# Designing a nanobody against the Fimbrin-3 CH domain

The target is a calponin-homology (CH) domain of Arabidopsis thaliana Fimbrin-3.

Target sequence: DMTDSEIISWANRKVRIMGRKSQIESFKDKSLSSGLFFLDLLWAVEPRVVNWNLVTKGESDDEKRLNATYIVSVARKLGCSVFLLPEDIVEVNQKMILILTASIMYWSL

Starting nanobody, numbered sequentially along the chain: QVQLVESGGGLVQAGGSLRLSCAASRRNAVLIAMAWFRQAPGKEREFVAKIEWFRGITTYGDSVKGRFTISRDKGKNTVYLQMDSLKPEDTAVYYCAALYLEVVGNSVRKTSYWGQGTQVTVSS

Computed backbone of the complex, before any changes:
Amino acid sequence: DMTDSEIISWANRKVRIMGRKSQIESFKDKSLSSGLFFLDLLWAVEPRVVNWNLVTKGESDDEKRLNATYIVSVARKLGCSVFLLPEDIVEVNQKMILILTASIMYWSL
Amino acid sequence: QVQLVESGGGLVQAGGSLRLSCAASRRNAVLIAMAWFRQAPGKEREFVAKIEWFRGITTYGDSVKGRFTISRDKGKNTVYLQMDSLKPEDTAVYYCAALYLEVVGNSVRKTSYWGQGTQVTVSS
């Protein structure tokens, strides 16, 4: 089994090594609702799957939903997200965020 | 709980073809691979084929390479095994297996699930 803290450590390191500065301390981190950490992570594992022109600032509810919808679309293209909804990201659904992050990790190996 | 629903087994003459399917149904988990195994009477379970779910990478056992094809329909969470040029030696119970990532507490676990098996009989 991999704990949530092991998965978080991996994700933060991956983002940092690829030159992005976002990080999280837990899967309860409300900053996750913006979608920006996941877009950094997806870009870090496969730069070609993120078009930054489609990424919003993630500040308003509409902007958060656009980023979340984009994340779900990218994750589906990679095969990572069979039952992921944009609401899982916007509302910071801890278990769905945990499994999303773990699936990105397994994809990247 | 995960339910693996196998279908497509039966009786076929040597040289014939058969297509097995297996649907995996699971919420709150991520399917990462599906595979087929088989077991003939008096023999150990043998690996037949595997497909990784994300990238579609396939692996085959030596005894079936070139004759069997594994494929997937990601939208239906269904794996298929196309069996061509069947031989009496292919007679076995064929088992579907699925590998999932699951949340358990605050952790993620890789868990394998097995179907009940479907009989394939190849007559001469």

All structures and binding effects described here are predicted by computation, and none has been measured in a laboratory.

## Trial 1

Q: What does G105R do in the binder's CDR3?

A: Predicted affinity stays about level. Neither glycine nor arginine makes lasting contact with the target here, so the added charge has no evident partner. The starting design remains the best design so far.

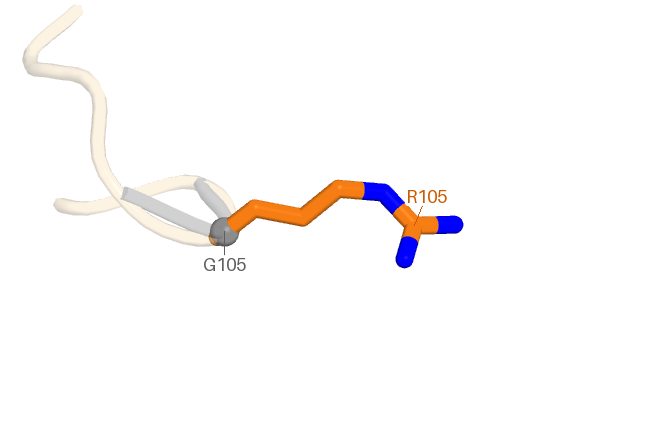
G105R, with the old side chain gray and the new one orange; target residues, otherwise blue, are too distant to appear. In every panel, a dashed line is a polar contact in that particular model; the text goes by what most predictions agree on, which may be fewer bonds.

## Trial 2

Q: How does the complex respond to S107P in CDR3?

A: The mutation is predicted to destabilize it severely and is dropped. The serine only grazes target residues D1 to D4 and L98, yet with proline the model cannot place the binder reliably. The flanking binder residues N106 and V108 form backbone hydrogen bonds with target D4 and M2, and proline's constrained ring may distort that pairing.

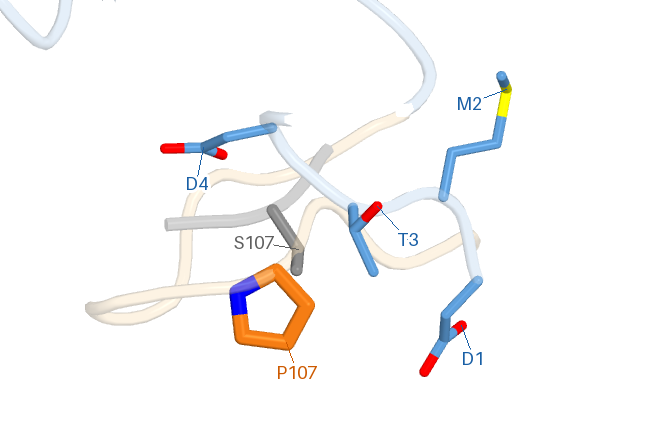
S107P beside target D1, M2, T3 and D4.

## Trial 3

Q: What about a proline elsewhere in CDR3, V103P?

A: By the model, the design is about as likely to bind as before. Valine rests against target K95, L98 and I99, whereas proline only brushes L98 and I99. Close packing here appears dispensable, but the mutation offers no gain and is not kept.

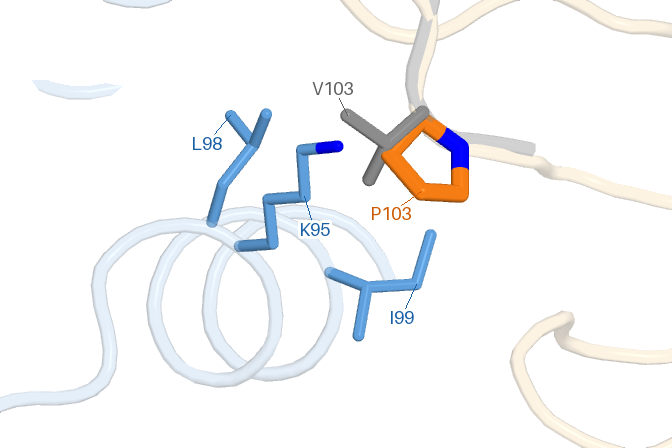
V103P with target K95, L98 and I99.

## Trial 4

Q: What follows from R27D+V108I, in CDR1 and CDR3?

A: Predicted affinity rises, making this the best design so far. Binder I108 keeps valine's backbone hydrogen bond to target M2 and its place among target I7, L98, I99 and A102. Its extra carbon may fill that hydrophobic patch better. Binder D27 gives up a faint contact with target F83 and reverses the charge at its position, so either mutation could be responsible.

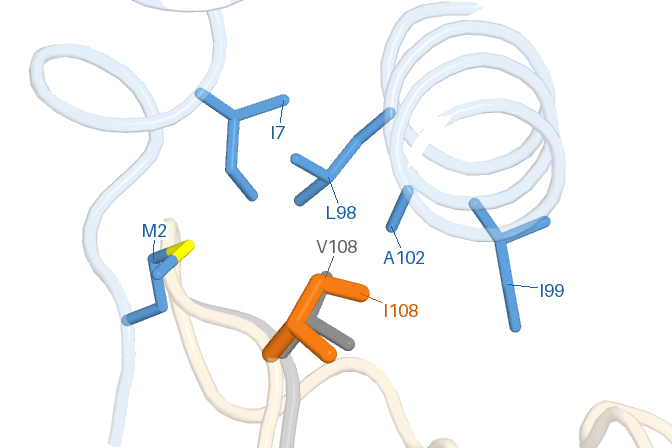
V108I among target M2, I7, L98, I99 and A102.

## Trial 5

Q: How does R55I in CDR2 fare?

A: The design is far less likely to bind, by the model, so R55 stays. Arginine lies against target W107 and donates a hydrogen bond to its backbone, while isoleucine holds no stable contact. A short, nonpolar side chain probably lacks both the reach and the donor group this site uses.

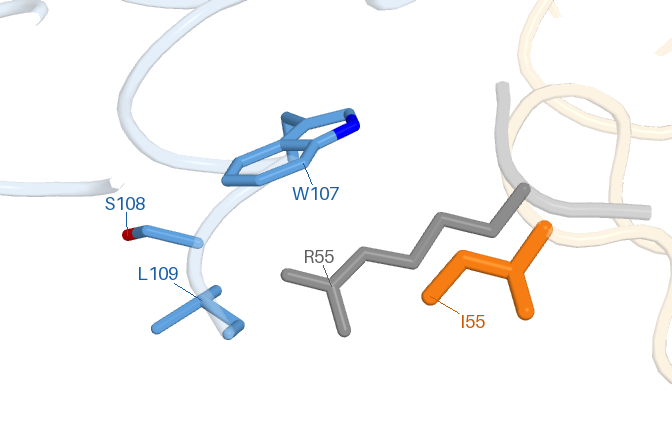
R55I near target W107, S108 and L109.

## Trial 6

Q: What happens with R55L+N106K+I108F, across CDR2 and CDR3?

A: Predicted affinity falls steeply, and the set is discarded. No trustworthy bound structure emerges, so only the old contacts offer clues. Leucine cannot reproduce arginine's hydrogen bond to target W107, and phenylalanine may crowd the patch around target L98 and A102. Binder N106 bonds to target D4 through its backbone, which leaves the lysine's effect unclear.

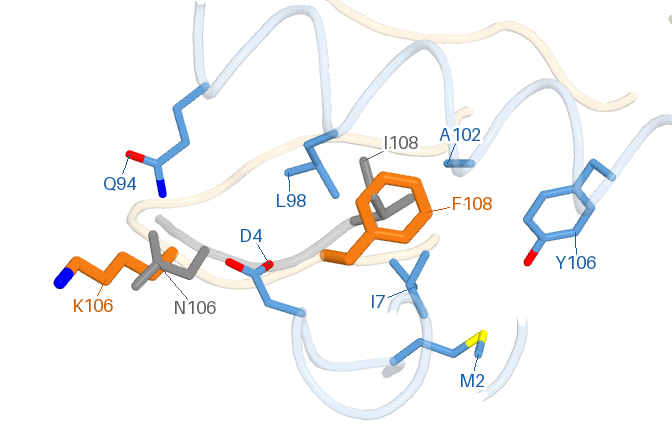
I108F+N106K with target M2, D4, I7, Q94, L98, A102 and Y106.

## Trial 7

Q: What is the effect of R55Q+K110V, in CDR2 and CDR3?

A: The pair is predicted to destabilize the complex greatly and is not kept. Binder R55 and K110 lean on target W107 and Y106 respectively, and the variant has no dependable placement. Both mutations shorten a side chain and remove a positive charge, so lost reach or charge at either site could matter.

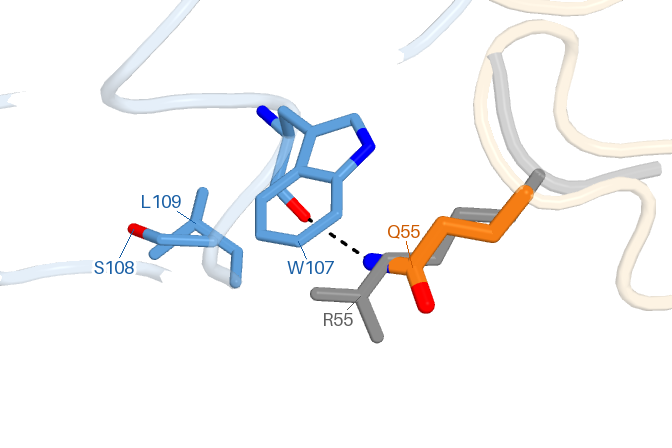
R55Q beside target W107, S108 and L109.

## Trial 8

Q: Which way does R55K+R109N, in the same loops, move the prediction?

A: Predicted affinity falls, and both arginines stay. Binder K55 preserves the hydrogen bond and packing with target W107. Binder N109 still touches target D1, but its neutral amide cannot form arginine's salt bridge. That loss is a plausible cause, although the lysine may carry a cost too.

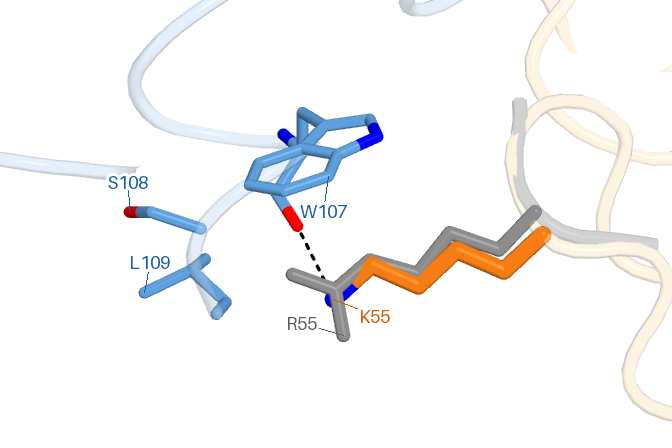
R55K with target W107, S108 and L109.

## Trial 9

Q: What comes of N28L+S107T+I108K, in CDR1 and CDR3?

A: Binding becomes much less likely, by the model, and none of the mutations is retained. The variant cannot be positioned with confidence. Binder N28 and S107 make only glancing contacts, whereas I108 nestles among target I7, L98, I99 and A102. Burying a lysine there should be costly, though this trial does not isolate it.

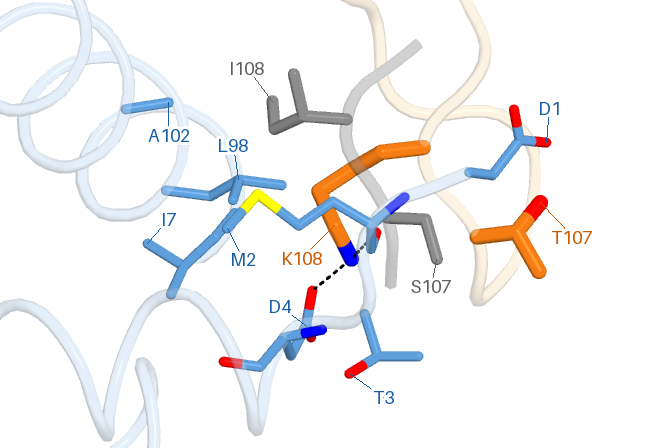
I108K+S107T with target D1 to D4, I7, L98 and A102.

## Trial 10

Q: How does the design respond to R55Q+L101Y+N106D, in CDR2 and CDR3?

A: A large fall in predicted affinity rules the set out, and the bound arrangement is uncertain. Glutamine may weaken the hold on target W107, tyrosine may be too bulky where leucine meets target A102 and Y106, and aspartate brings negative charge close to target D4. Their contributions cannot be separated.

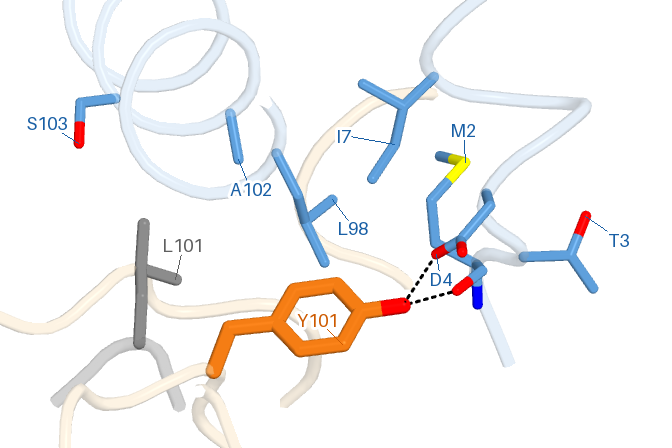
L101Y with target residues including L98, A102 and S103.

## Trial 11

Q: What does K110M in CDR3 do alone?

A: It is predicted to destabilize the complex strongly, so K110 stays. Methionine sits against target Y106 just as lysine does, so the contacts do not explain the loss. Because the side chains are similar in length, lysine's charged tip may be what matters.

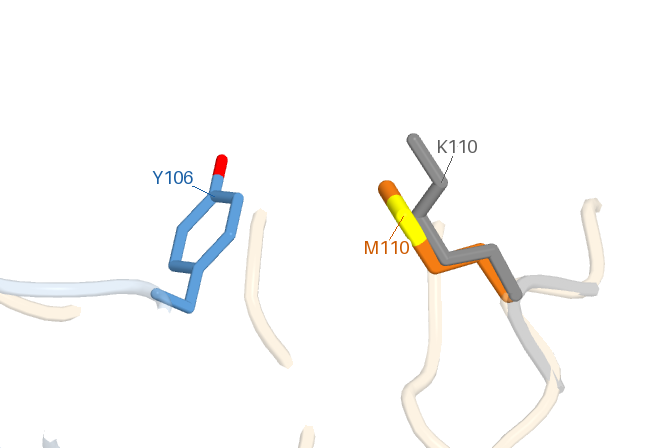
K110M beside target Y106.

## Trial 12

Q: What results from the charge reversal E52K in CDR2?

A: The design is more likely to bind, by the model, and becomes the best design so far. Glutamate has no persistent target contact, while lysine just reaches target L109. So light a touch explains little, but L109 ends the modelled target chain, and a positive charge may suit that terminus better than a negative one.

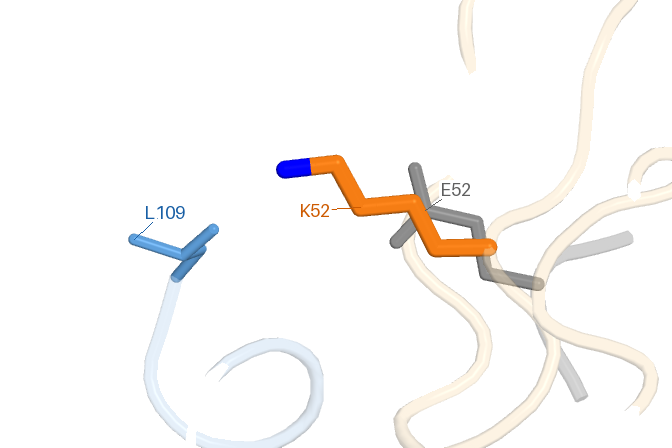
E52K near target L109.

## Trial 13

Q: How does F54L+I108L, in CDR2 and CDR3, compare?

A: Predicted affinity falls sharply, and the pair is dropped. Binder F54 spreads over target G79, C80, S103, Y106 and W107, of which leucine retains only G79 and W107. Binder L108 loses target I7 and I99 and the backbone bond to M2, and binder N106 loses its bond to target D4. Both sites stay hydrophobic, which suggests that shape matters as well.

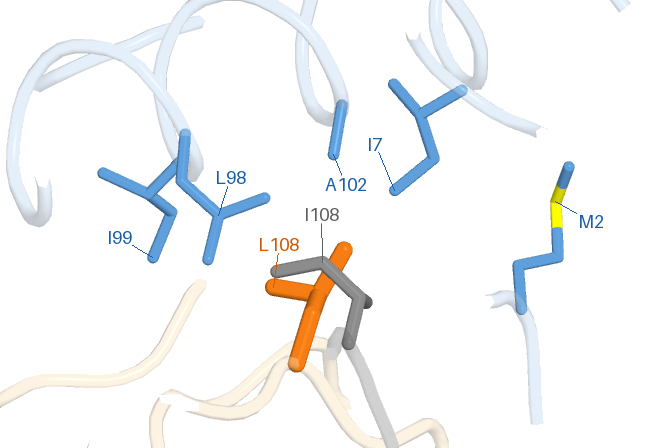
I108L among target M2, I7, L98, I99 and A102.

## Trial 14

Q: What happens with N28T+A29P+S107H, in CDR1 and CDR3?

A: The combination is predicted to stabilize the complex and is carried forward. Binder H107 settles against target D1 and T3, which serine only skims. In CDR1, T28 loses a marginal contact with target F83, while P29 lightly meets target S81 and I99 and may stiffen the loop. Binder F54 also gains target S81, and framework K74 forms a hydrogen bond to the backbone of target G79. No single mutation can be credited.

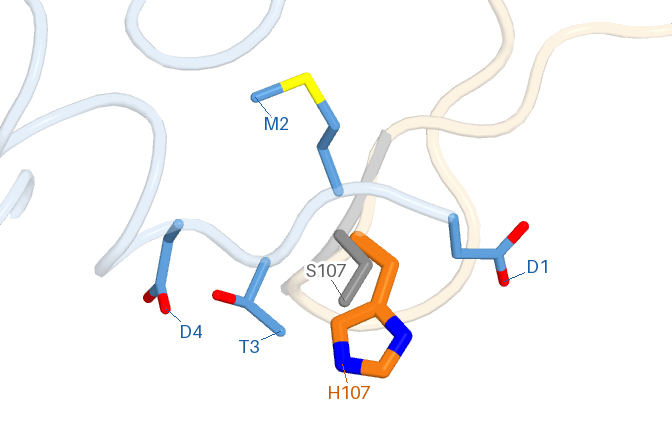
S107H beside target D1, M2, T3 and D4.

## Trial 15

Q: What does F54L do by itself in CDR2?

A: Predicted affinity falls, so F54 stays. Leucine keeps target G79 and W107 but loses C80, S81 and S103, and binder K74's hydrogen bond disappears. The broad aromatic ring seems to span this surface better. The steeper fall in trial 13 suggests that I108L adds its own cost, although the parent designs differ.

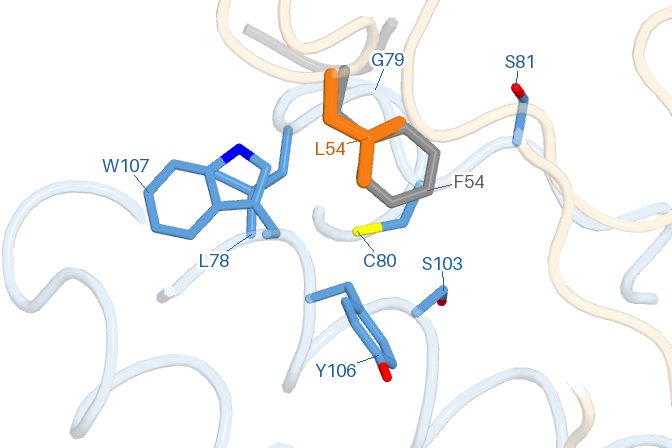
F54L with target L78 to S81, S103, Y106 and W107.

## Trial 16

Q: Where does L101K+N106V+I108L, all in CDR3, lead?

A: By the model, this variant is far less likely to bind, and it is set aside. No reliable complex is obtained. Lysine puts a charge where leucine contacts target A102 and Y106, while the other mutations alter the residues whose backbones pair with target D4 and M2. Any of them could unseat the loop.

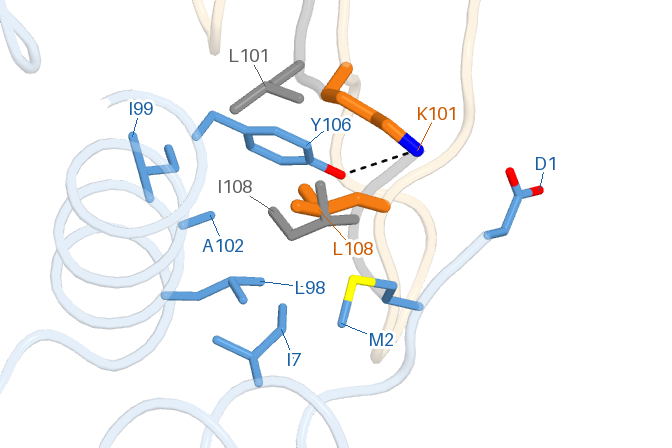
I108L+L101K with target D1, M2, I7, L98, I99, A102 and Y106.

## Trial 17

Q: What is the effect of K52N+V103F, in CDR2 and CDR3?

A: The pair is predicted to destabilize the complex and is not adopted. In the best design so far, binder K52 donates a hydrogen bond to the backbone of target L109, whereas asparagine merely grazes target Y106. Binder F103 keeps target K95 and I99 but loses L98. Binder V30 and F54 also shed contacts, suggesting a wider shift that either mutation could cause.

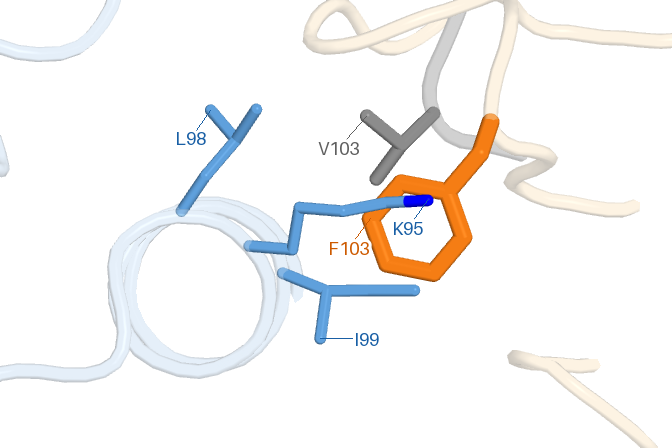
V103F beside target K95, L98 and I99.

## Trial 18

Q: How does F54L+L101T, in CDR2 and CDR3, fare?

A: Predicted affinity falls a long way, and neither mutation is kept. Binder L54 holds only target W107, and T101 keeps target Y106 but loses A102. Binder R55's hydrogen bond also breaks, and new packing elsewhere does not compensate. Since F54L alone costs less, the smaller, polar threonine probably adds to the damage.

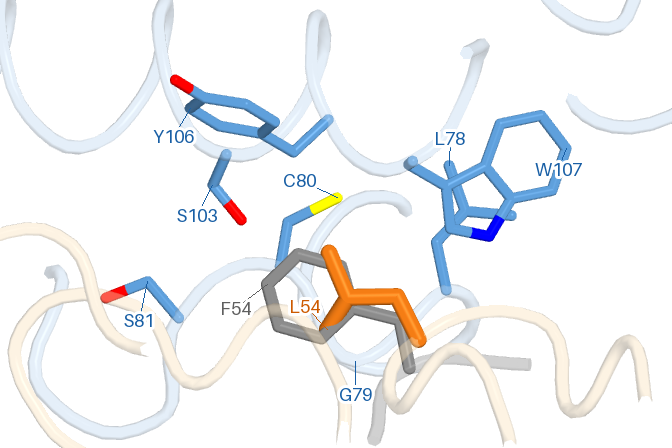
F54L shown with target L78 to S81, S103, Y106 and W107.

## What this target wants from a binder

The best design overall comes from trial 14 and carries R27D+N28T+A29P+E52K+S107H+V108I. Its predicted affinity is far above that of the start, and its interface is modelled with confidence.

Final sequence: QVQLVESGGGLVQAGGSLRLSCAASRDTPVLIAMAWFRQAPGKEREFVAKIKWFRGITTYGDSVKGRFTISRDKGKNTVYLQMDSLKPEDTAVYYCAALYLEVVGNHIRKTSYWGQGTQVTVSS

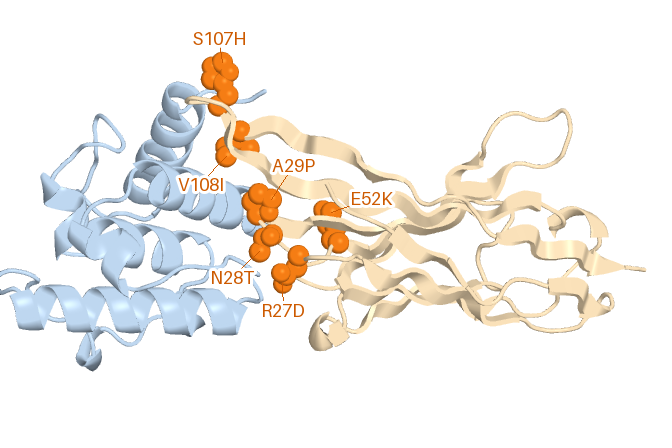
The final complex, with the target pale blue, the binder pale orange and the side chains that differ from the start as orange spheres.

In CDR3, the predictions favor backbone pairing of binder positions 106 and 108 with target D4 and M2. They favor a beta-branched hydrophobic residue at 108, isoleucine in the best design, against target I7, L98, I99 and A102, and leucine at 101 against target A102 and Y106. Binder R109 supplies a salt bridge to target D1, H107 adds packing beside it, and K110 is strongly preferred to methionine next to target Y106.

In CDR2, they favor aromatic F54 across target G79 to S81, S103 and W107. Long, positive side chains at binder positions 52 and 55 reach the backbone of target L109 and W107.

The predictions argue against proline at binder position 107, leucine at 54, isoleucine at 55 and loss of charge at 110. Leucine, phenylalanine or lysine at 108 and replacements of L101 also look unfavorable, though that evidence comes from combined mutations. Binder positions 103 and 105 accept proline and arginine respectively, with no predicted gain.